A glutamine on a short helical turn of the target sits where the antibody's heavy and light chains meet, and both reach it. The target is KhpA, an RNA-binding protein from Liquorilactobacillus, and the binder is an antibody Fv. Nothing here is measured: structures and outcomes alike come from computer prediction.

Target: MTEADVRQLIIAIIKPLVAKPQMISLEVSQGSHFLIFNLSVAPQDLGRVIGRNGRIANALRTLIHNTRLNGKQRVRLIIKNT

Starting design: VH: EVQLLESGPELVRLGASVKVSCKASGYTFTSYNMYWVKQSHGKSLEWIGYIFPLDGDTSYNQKFKGKATLTVDKSSSTAFMHLNSLTSEDSAVYYCARLSLLLPNGKVRFYWGQGTSVTVSS VL: DIVMTQAAPSVPVTPGESVSISCRSSKSLVDSDGVIYLYWFLQRPGQSPQLLIYRASNRASGVPDRFSGSGSGTAFTLRISKVEAEDVGVYYCMQSNQLPLTFGGGTKLDVK

In silico complex, binder last:
């Protein structure tokens, strides 16, 4: 998978869940050991994205964290509100 | 530094079309929605719509459906707004804007283009 | 659509005085979590708008302390203490509680 593929996967999963799609952003930054995908949503949408008992966030993290970009680069998903 | 550079002023005929561009720099173009806003002379601001450059997904104010079409070119980091069937009511300044989410200092900022004046003549 | 109303089209002020600019919404902008999706912008003559206040009461990056926002529900106020000559322009409120995003009609601050 490429970085662009990971971006599109995250957005495709998240957009149907939010009430305020105008407030979504997905910024990528380089960490020490990970390429970090920073998903931001409106404050009221944070709970929707995390899901009951964290089930949605955990599933998305499982898909993302097991991905290696270009076969080598590890990735991490951070979910926050604005 | 984040910058949004819009195309220059347009003088167009009644019934014609115009395409306004907004070149983004200083950030990852596909990471943020791009908004378009109309400001008629002596009047308030009106939201036209936004486009998310990553997937091309758009949302329009109902007032502008059929009037405005938003597109992007990811390779040039440029957003476009096409206005068709121009009337005198379309004469305005048009802005592109990007909502900035949380900055490192915990603050929020918007970034606006300089505005594109569109004048529709008879 | 949520209608945003700024009843005063202009407010004259003398430098050093304080002023308040009002904005009302046709529906509550307070969500179930208490967050208020109201924003204030300043447009100086010949310039693009700039964000002053987000979520009713938070100053945007680079905005001086003399600007403050307050209010909840359907009534909101932007206060400018000790107005300076550079504060001249038109002040707009905007809501992002629901689409379409909507702006108030603007209030011109006429600094004498």
């Amino acid at each position: 998978m490429t970085e662009a593929d990971v971006r599109q996967l995250i957005i495709a999963i998240i957009k149907p869940l939010v009430a305020k799609p105008q407030m979504i952003s997905l910024e990528v930054s380089q960490g020490s050991h990970f390429l970090i995908f920073n998903l931001s949503v409106a404050p009221q949408d944070l709970g929707r994205v995390i899901g009951r008992n964290g089930r949605i966030a955990n599933a998305l993290r499982t898909l993302i964290h097991n991905t290696r970009l270009n076969g080598k680069q590890r990735v991490r998903l951070i979910i926050k509100n604005t | 530094e984040v910058q949004l550079l819009e195309s220059g002023p347009e003088l167009v005929r009644l019934g014609a079309s115009v395409k306004v561009s907004c070149k983004a720099s200083g950030y990852t173009f596909t990471s943020y929605n791009m908004y378009w806003v109309k400001q008629s002379h002596g009047k308030s601001l009106e939201w036209i719509g936004y486009i998310f450059p990553l997937d091309g997904d758009t949302s329009y104010n109902q007032k502008f459906k059929g009037k405005a079409t938003l597109t992007v070119d990811k390779s040039s980091s440029t957003a476009f707004m096409h206005l068709n069937s121009l009337t005198s009511e379309d004469s305005a300044v048009y802005y592109c804007a990007r909502l900035s989410l949380l900055l490192p200092n915990g603050k929020v900022r918007f970034y606006w283009g300089q505005g594109t004046s569109v004048t529709v003549s008879s | 659509d949520i209608v945003m109303t700024q009843a005063a089209p202009s407010v004259p002020v003398t430098p050093g005085e304080s002023v308040s600019i009002s904005c009302r919404s046709s529906k509550s902008l307070v969500d179930s979590d208490g967050v208020i999706y109201l924003y204030w912008f300043l447009q100086r003559p010949g310039q693009s708008p700039q964000l002053l206040i987000y979520r009713a009461s938070n100053r945007a990056s680079g905005v001086p302390d003399r600007f403050s926002g307050s209010g909840s529900g359907t009534a909101f106020t932007l206060r400018i203490s000790k107005v300076e000559a550079e504060d001249v322009g038109v002040y707009y409120c905007m809501q992002s509680n629901q689409l379409p995003l909507t702006f108030g009609g603007g209030t011109k601050l006429d600094v004498k």

Numbering is sequential along each chain. Residues marked heavy or light belong to the binder. Each variant is built on, and compared with, the best design so far, called the reference.

## Variant 1: heavy L101A + light D31L

Heavy Leu101, in CDR-H3, rests against target Thr82. Light Asp31, in CDR-L1, forms a salt bridge with target Lys20 and a hydrogen bond with Gln44. The variant is predicted to bind worse, and its placement is uncertain. Leucine can make neither polar bond, a plausible cost, though the two swaps cannot be separated.

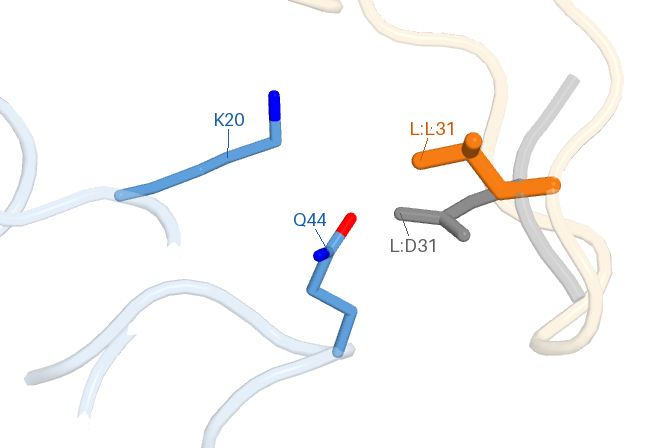
Light D31L near target Lys20 and Gln44, with the old side chain gray, the new one orange and target residues blue. Only one of the repeated predictions is pictured each time, with dashes for its possible hydrogen bonds; a bond that most other predictions lack is treated as absent in the text.

## Variant 2: heavy N33T + heavy Y50D

Heavy Asn33 hydrogen-bonds to the backbone of target Pro21 and Gln22, the glutamine between the chains. Heavy Tyr50 lies against Gln22. With both swaps, binding is predicted to weaken sharply. No reliable arrangement emerges, perhaps because two shorter side chains leave Gln22 poorly held.

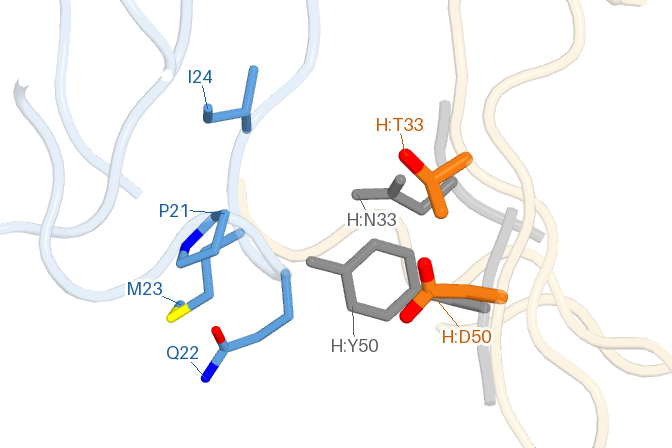
Heavy N33T + Y50D laid onto the reference pose, near target Pro21 and Gln22.

## Variant 3: heavy S31D

Heavy Ser31, in CDR-H1, hydrogen-bonds to target Arg7 and to the backbone of strand residue Leu26. The variant is predicted to be a much weaker binder than the reference. Its position on the target is unresolved. Aspartate might pair with Arg7, but target Glu27 is also near and could repel it in this setting.

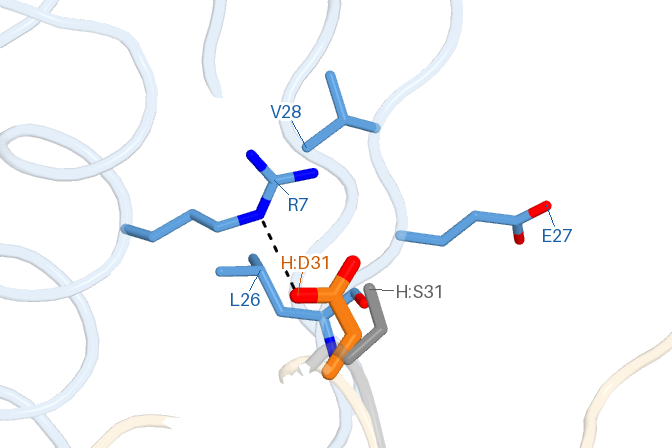
Heavy S31D near target Arg7, Leu26 and Glu27.

## Variant 4: light Y37W

Light Tyr37, in CDR-L1, covers target Lys20, Met23 and Pro43 and hydrogen-bonds to the Gln44 backbone. The variant is expected to bind far worse. The prediction settles on no clear complex, and the larger ring may not fit among its present neighbours.

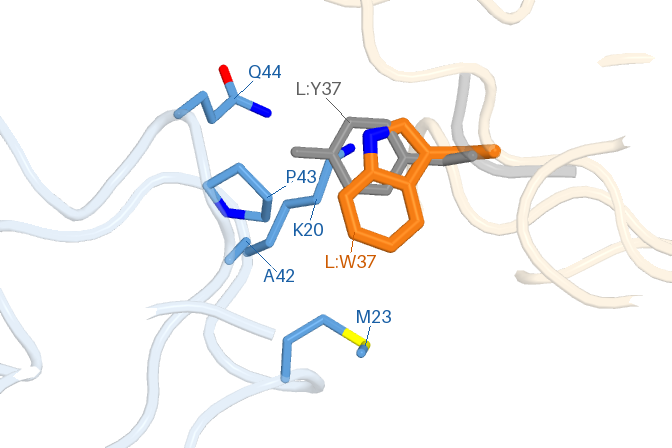
Light Y37W near target Lys20, Met23, Pro43 and Gln44.

## Variant 5: heavy L101I

Heavy Leu101 leans on Thr82, the last residue of the target sequence. With isoleucine there, predicted binding stays about the same, and the reference is kept. The Thr82 contact persists, as expected for a similarly sized nonpolar group.

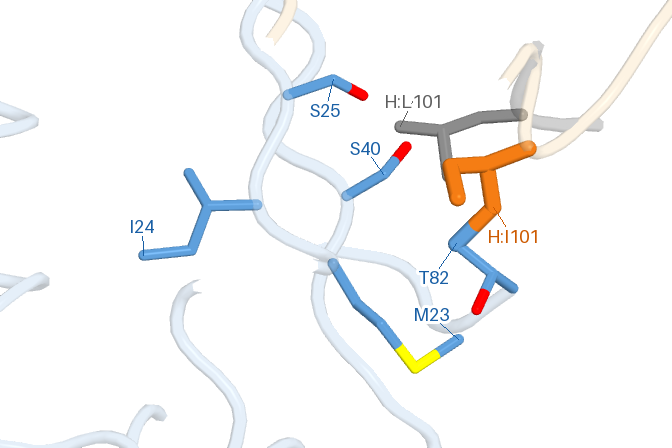
Heavy L101I near target Ser25 and Thr82.

## Variant 6: light Y37G

This swap removes the light Tyr37 ring from target Lys20, Met23 and Pro43, along with its bond to Gln44. The variant is a weaker predicted binder than the reference. Its docking is uncertain, probably because glycine leaves that partly nonpolar patch uncovered.

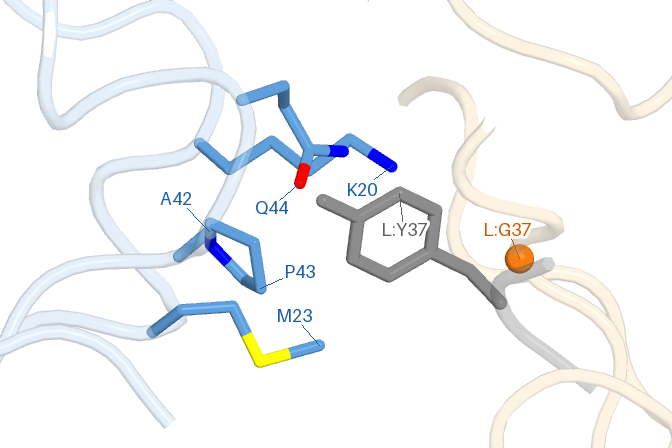
Light Y37G near target Lys20, Met23 and Pro43.

## Variant 7: heavy L101G

Here heavy Leu101 loses the side chain that meets target Thr82. The variant is predicted to bind better and becomes the reference. Gly101 has no consistent partner, so its contacts do not explain the gain. Less bulk or more backbone freedom may help CDR-H3 settle.

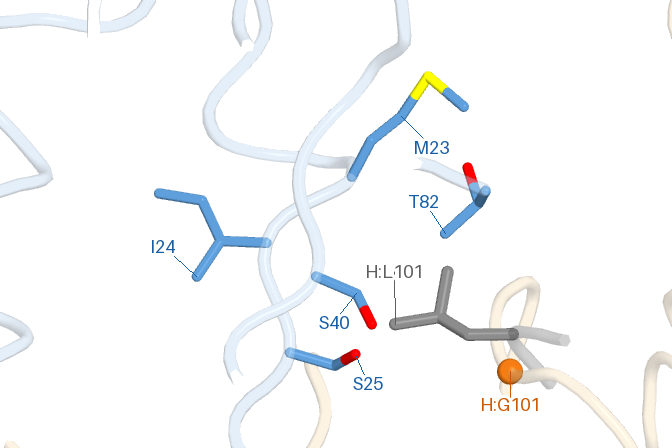
Heavy L101G near target Ser25 and Thr82.

## Variant 8: heavy S31D + light Y37W

Heavy Ser31 now hydrogen-bonds to target Glu27 as well as Arg7 and Leu26, while light Tyr37 keeps its original contacts. With both swaps, modelled binding weakens greatly.

Heavy Asp31 gains a salt bridge to Arg7 but loses the Glu27 bond. Light Trp37 adds target Ala42 but drops the Gln44 bond. Light Arg55 leaves Pro43, and light Ser96 trades a bond to Gln22 for one to Lys20. These losses may outweigh the gains.

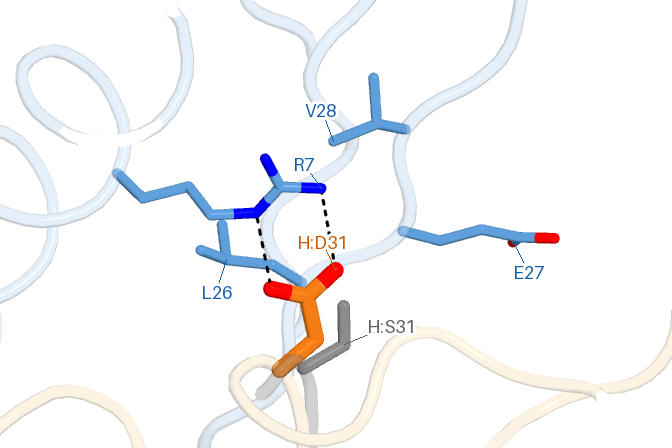
Heavy S31D near target Arg7, Leu26 and Glu27.

## Variant 9: heavy S31D + heavy Y32H

Heavy Ser31 bonds to target Arg7, Leu26 and Glu27. Next to it, heavy Tyr32 lies along Ser25 and Glu27 and hydrogen-bonds to the latter. The variant is a stronger predicted binder and replaces the reference.

Heavy Asp31 again pairs with Arg7. Heavy His32 keeps Ser25 and the Glu27 bond and adds a bond to the Leu26 backbone, although light Ser96 releases Gln22. Histidine may restore a strand bond that aspartate gives up, but it is never tried alone, so the credit belongs to the pair.

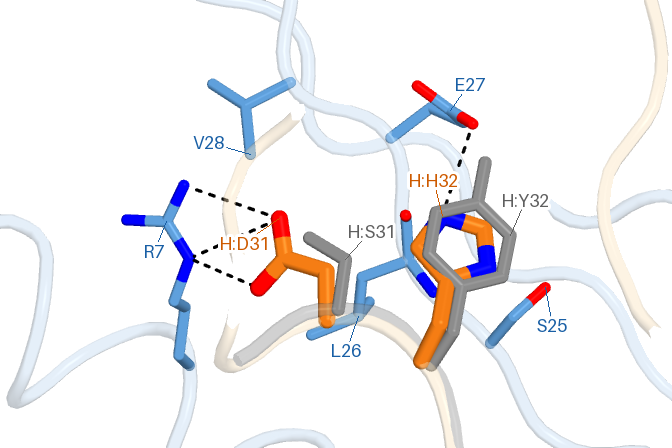
Heavy S31D + Y32H near target Arg7, Ser25, Leu26 and Glu27.

## Variant 10: heavy F52G + light L99V

Heavy Phe52, in CDR-H2, sits against target helix residue Ile11, and light Leu99, in CDR-L3, flanks Gln22. The variant is predicted to bind much worse. Heavy Gly52 makes no lasting contact and light Val99 only grazes Gln22. Lost nonpolar packing at either place could be responsible.

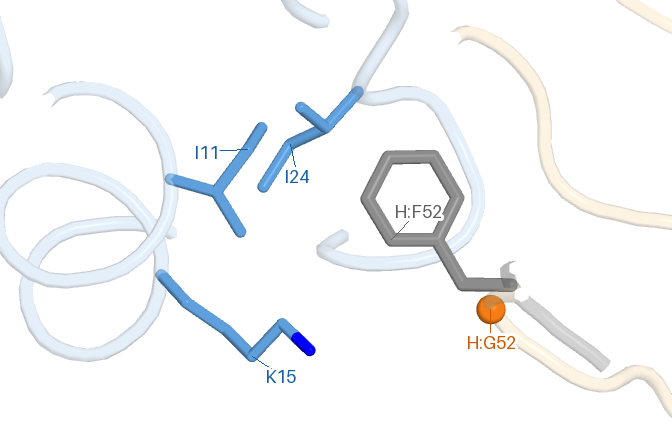
Heavy F52G near target Ile11 and Lys15.

## Variant 11: light Y37F + light L99W

Light Tyr37 now covers target Lys20, Met23 and Pro43 without the Gln44 bond, and light Leu99 borders Gln22. With these swaps, binding is expected to fall steeply. Light Phe37 exchanges Met23 for Gln44, light Trp99 finds no stable partner, and light Ser96 bonds to Lys20. Losing the Met23 and Gln22 contacts may matter, though neither swap is isolated.

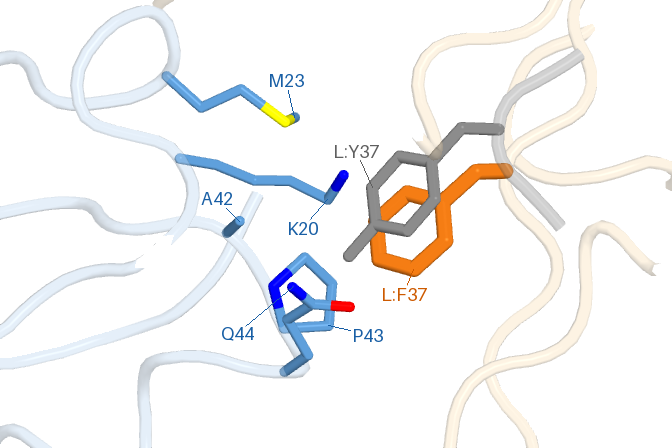
Light Y37F near target Lys20, Met23, Pro43 and Gln44.

## Variant 12: heavy N33E + heavy L54M

Heavy Asn33 bonds to the backbone of target Gln22, and heavy Leu54 nestles against helix residues Arg7, Gln8 and Ile11. The variant is a far weaker predicted binder than the reference, with no dependable placement. Glutamate cannot donate a hydrogen bond as asparagine does, and flexible methionine may fit the helix less snugly.

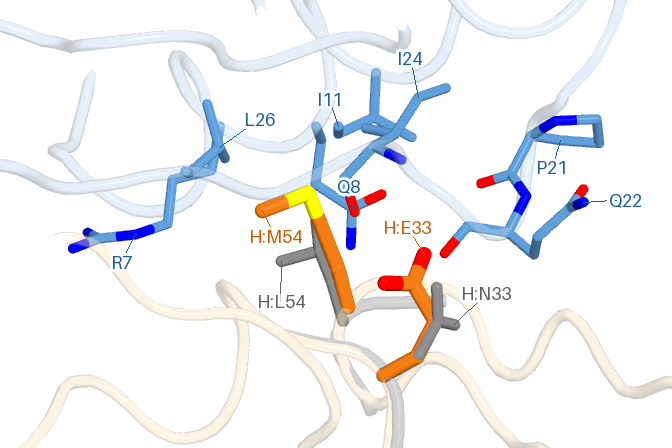
Heavy N33E + L54M laid onto the reference pose, near target Arg7, Gln8, Ile11 and Gln22.

## Variant 13: heavy G101L

Heavy Gly101, which only skims target Ser25, reverts to leucine. The variant is expected to bind worse. Leu101 merely brushes Glu27 and does not regain Thr82. Together with variants 5 and 7, this suggests that bulk here costs more than it contributes.

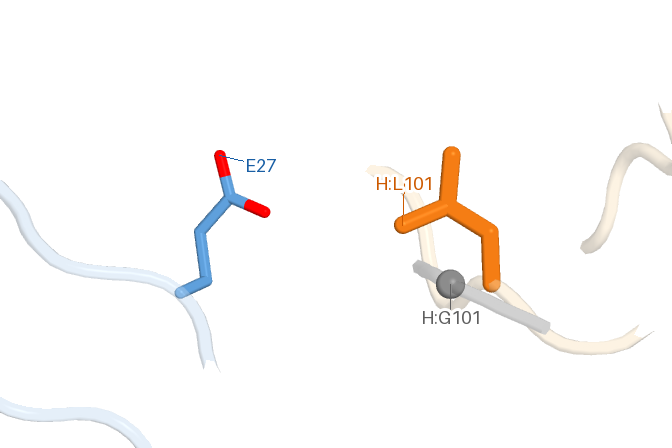
Heavy G101L near target Glu27.

## Variant 14: light V35T + light Y37W

Light Val35 touches target Pro43, and light Tyr37 spans Lys20, Met23 and Pro43. With both swaps, predicted binding strengthens, and this becomes the reference.

Light Trp37 extends to Ala42, and light Ser32 gains a hydrogen bond to Gln44. Light Thr35 makes only faint contact with Pro43, and light Arg55 leaves it. Threonine may help the loop accommodate the larger ring, but the heavy chain has also changed since variants 4 and 8, so the cause remains open.

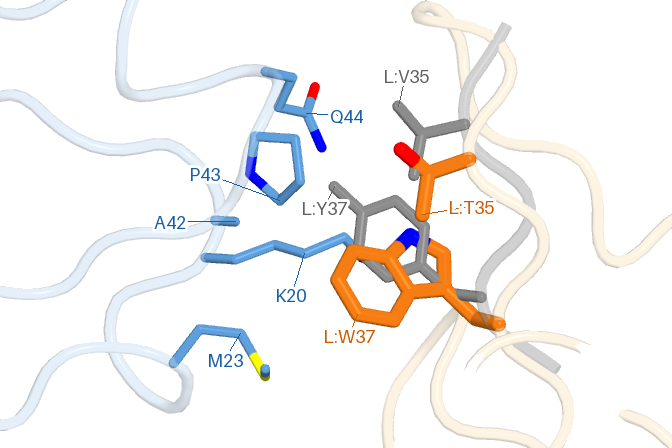
Light V35T + Y37W near target Lys20, Met23, Ala42, Pro43 and Gln44.

## Variant 15: heavy L54S + heavy D55E

Heavy Leu54 contacts target Arg7, Gln8 and Ile11, and heavy Asp55 forms a salt bridge with Lys15. The variant is predicted to be a much weaker binder, and its orientation is unclear. Serine offers little nonpolar surface, while the longer glutamate may misplace the charge. Either could explain the drop.

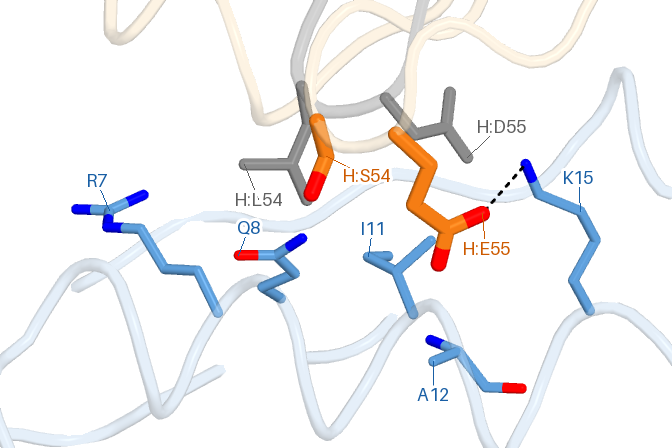
Heavy L54S + D55E near target Arg7, Gln8, Ile11 and Lys15.

## Variant 16: light N97G

Light Asn97, in CDR-L3, hydrogen-bonds to target Lys20 through its own backbone. The variant is predicted to bind about equally and is not carried forward. Glycine keeps that bond, which suggests the side chain adds little.

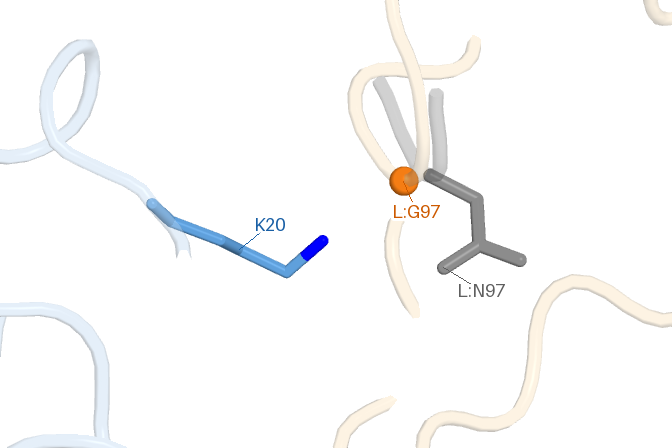
Light N97G near target Lys20.

## Variant 17: heavy N33I

Heavy Asn33, with its bond to the target Gln22 backbone, is now swapped alone. Binding is predicted to weaken markedly. Ile33 touches Gln22, but its side chain cannot hydrogen-bond. Heavy Phe52 picks up target Ile24, and light Ser32 loses Gln44. With the threonine and glutamate variants, this points to a need for asparagine's short amide.

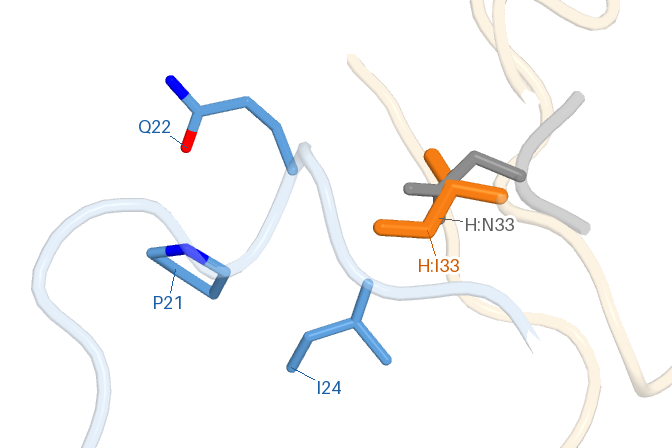
Heavy N33I near target Pro21, Gln22 and Ile24.

## Variant 18: heavy Y50I

Heavy Tyr50, in CDR-H2, sets its ring against target Gln22. The variant is a far weaker predicted binder than the reference. Ile50 still touches Gln22, so the contacts alone do not explain the loss. A flat ring may support the glutamine better than a branched side chain.

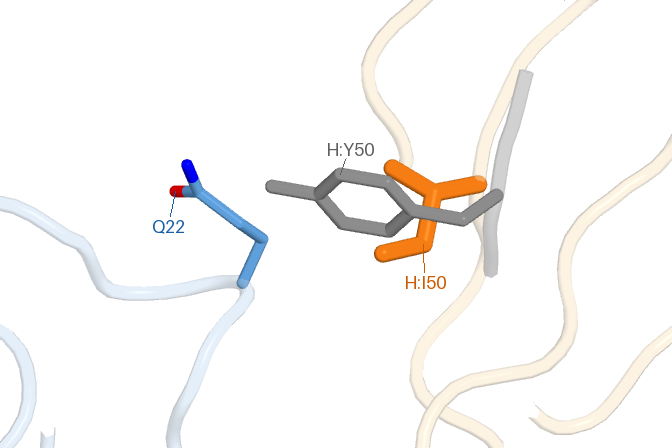
Heavy Y50I near target Gln22.

## What the target wants

The best design is variant 14, carrying heavy S31D + Y32H + L101G and light V35T + Y37W. It is predicted to bind far better than the start, with a confidently modelled interface.

Final design: VH: EVQLLESGPELVRLGASVKVSCKASGYTFTDHNMYWVKQSHGKSLEWIGYIFPLDGDTSYNQKFKGKATLTVDKSSSTAFMHLNSLTSEDSAVYYCARLSGLLPNGKVRFYWGQGTSVTVSS VL: DIVMTQAAPSVPVTPGESVSISCRSSKSLVDSDGTIWLYWFLQRPGQSPQLLIYRASNRASGVPDRFSGSGSGTAFTLRISKVEAEDVGVYYCMQSNQLPLTFGGGTKLDVK

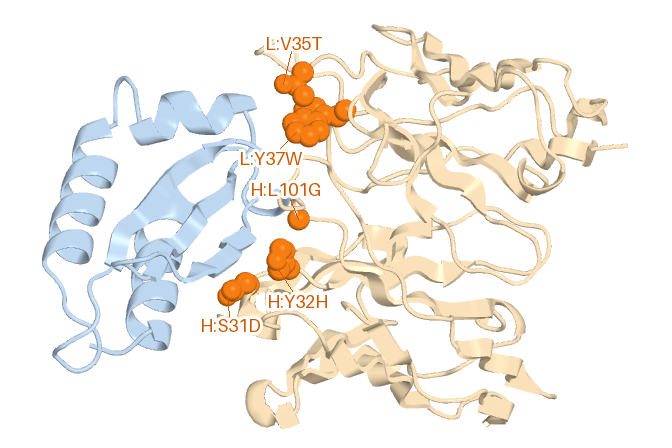
The whole final complex, with the target pale blue, the binder pale orange and side chains that differ from the start as orange spheres.

Around target Gln22, the predictions favor an amide at heavy 33 and an aromatic ring at heavy 50, with heavy Tyr35 also bonding to the backbone. On the target helix, they favor keeping nonpolar heavy Phe52 and Leu54 over Ile11, and heavy Asp55 and Asp57 at Lys15. Heavy Asp31 and His32 together serve Arg7 and the Ser25 to Glu27 strand.

The target's Lys20, Met23 and Pro43 patch favors a large aromatic at light 37, with acidic light Asp31 beside Lys20. Heavy 101 does best as glycine, and light 97 tolerates it.

The predictions argue against bulk at heavy 101, against replacing heavy Asn33 or Tyr50, and against stripping side chains from the nonpolar contacts. Heavy Asp31 and light Trp37 each fare badly alone on the starting design, so they are best kept with heavy His32 and light Thr35, the neighbours present when they improve the prediction.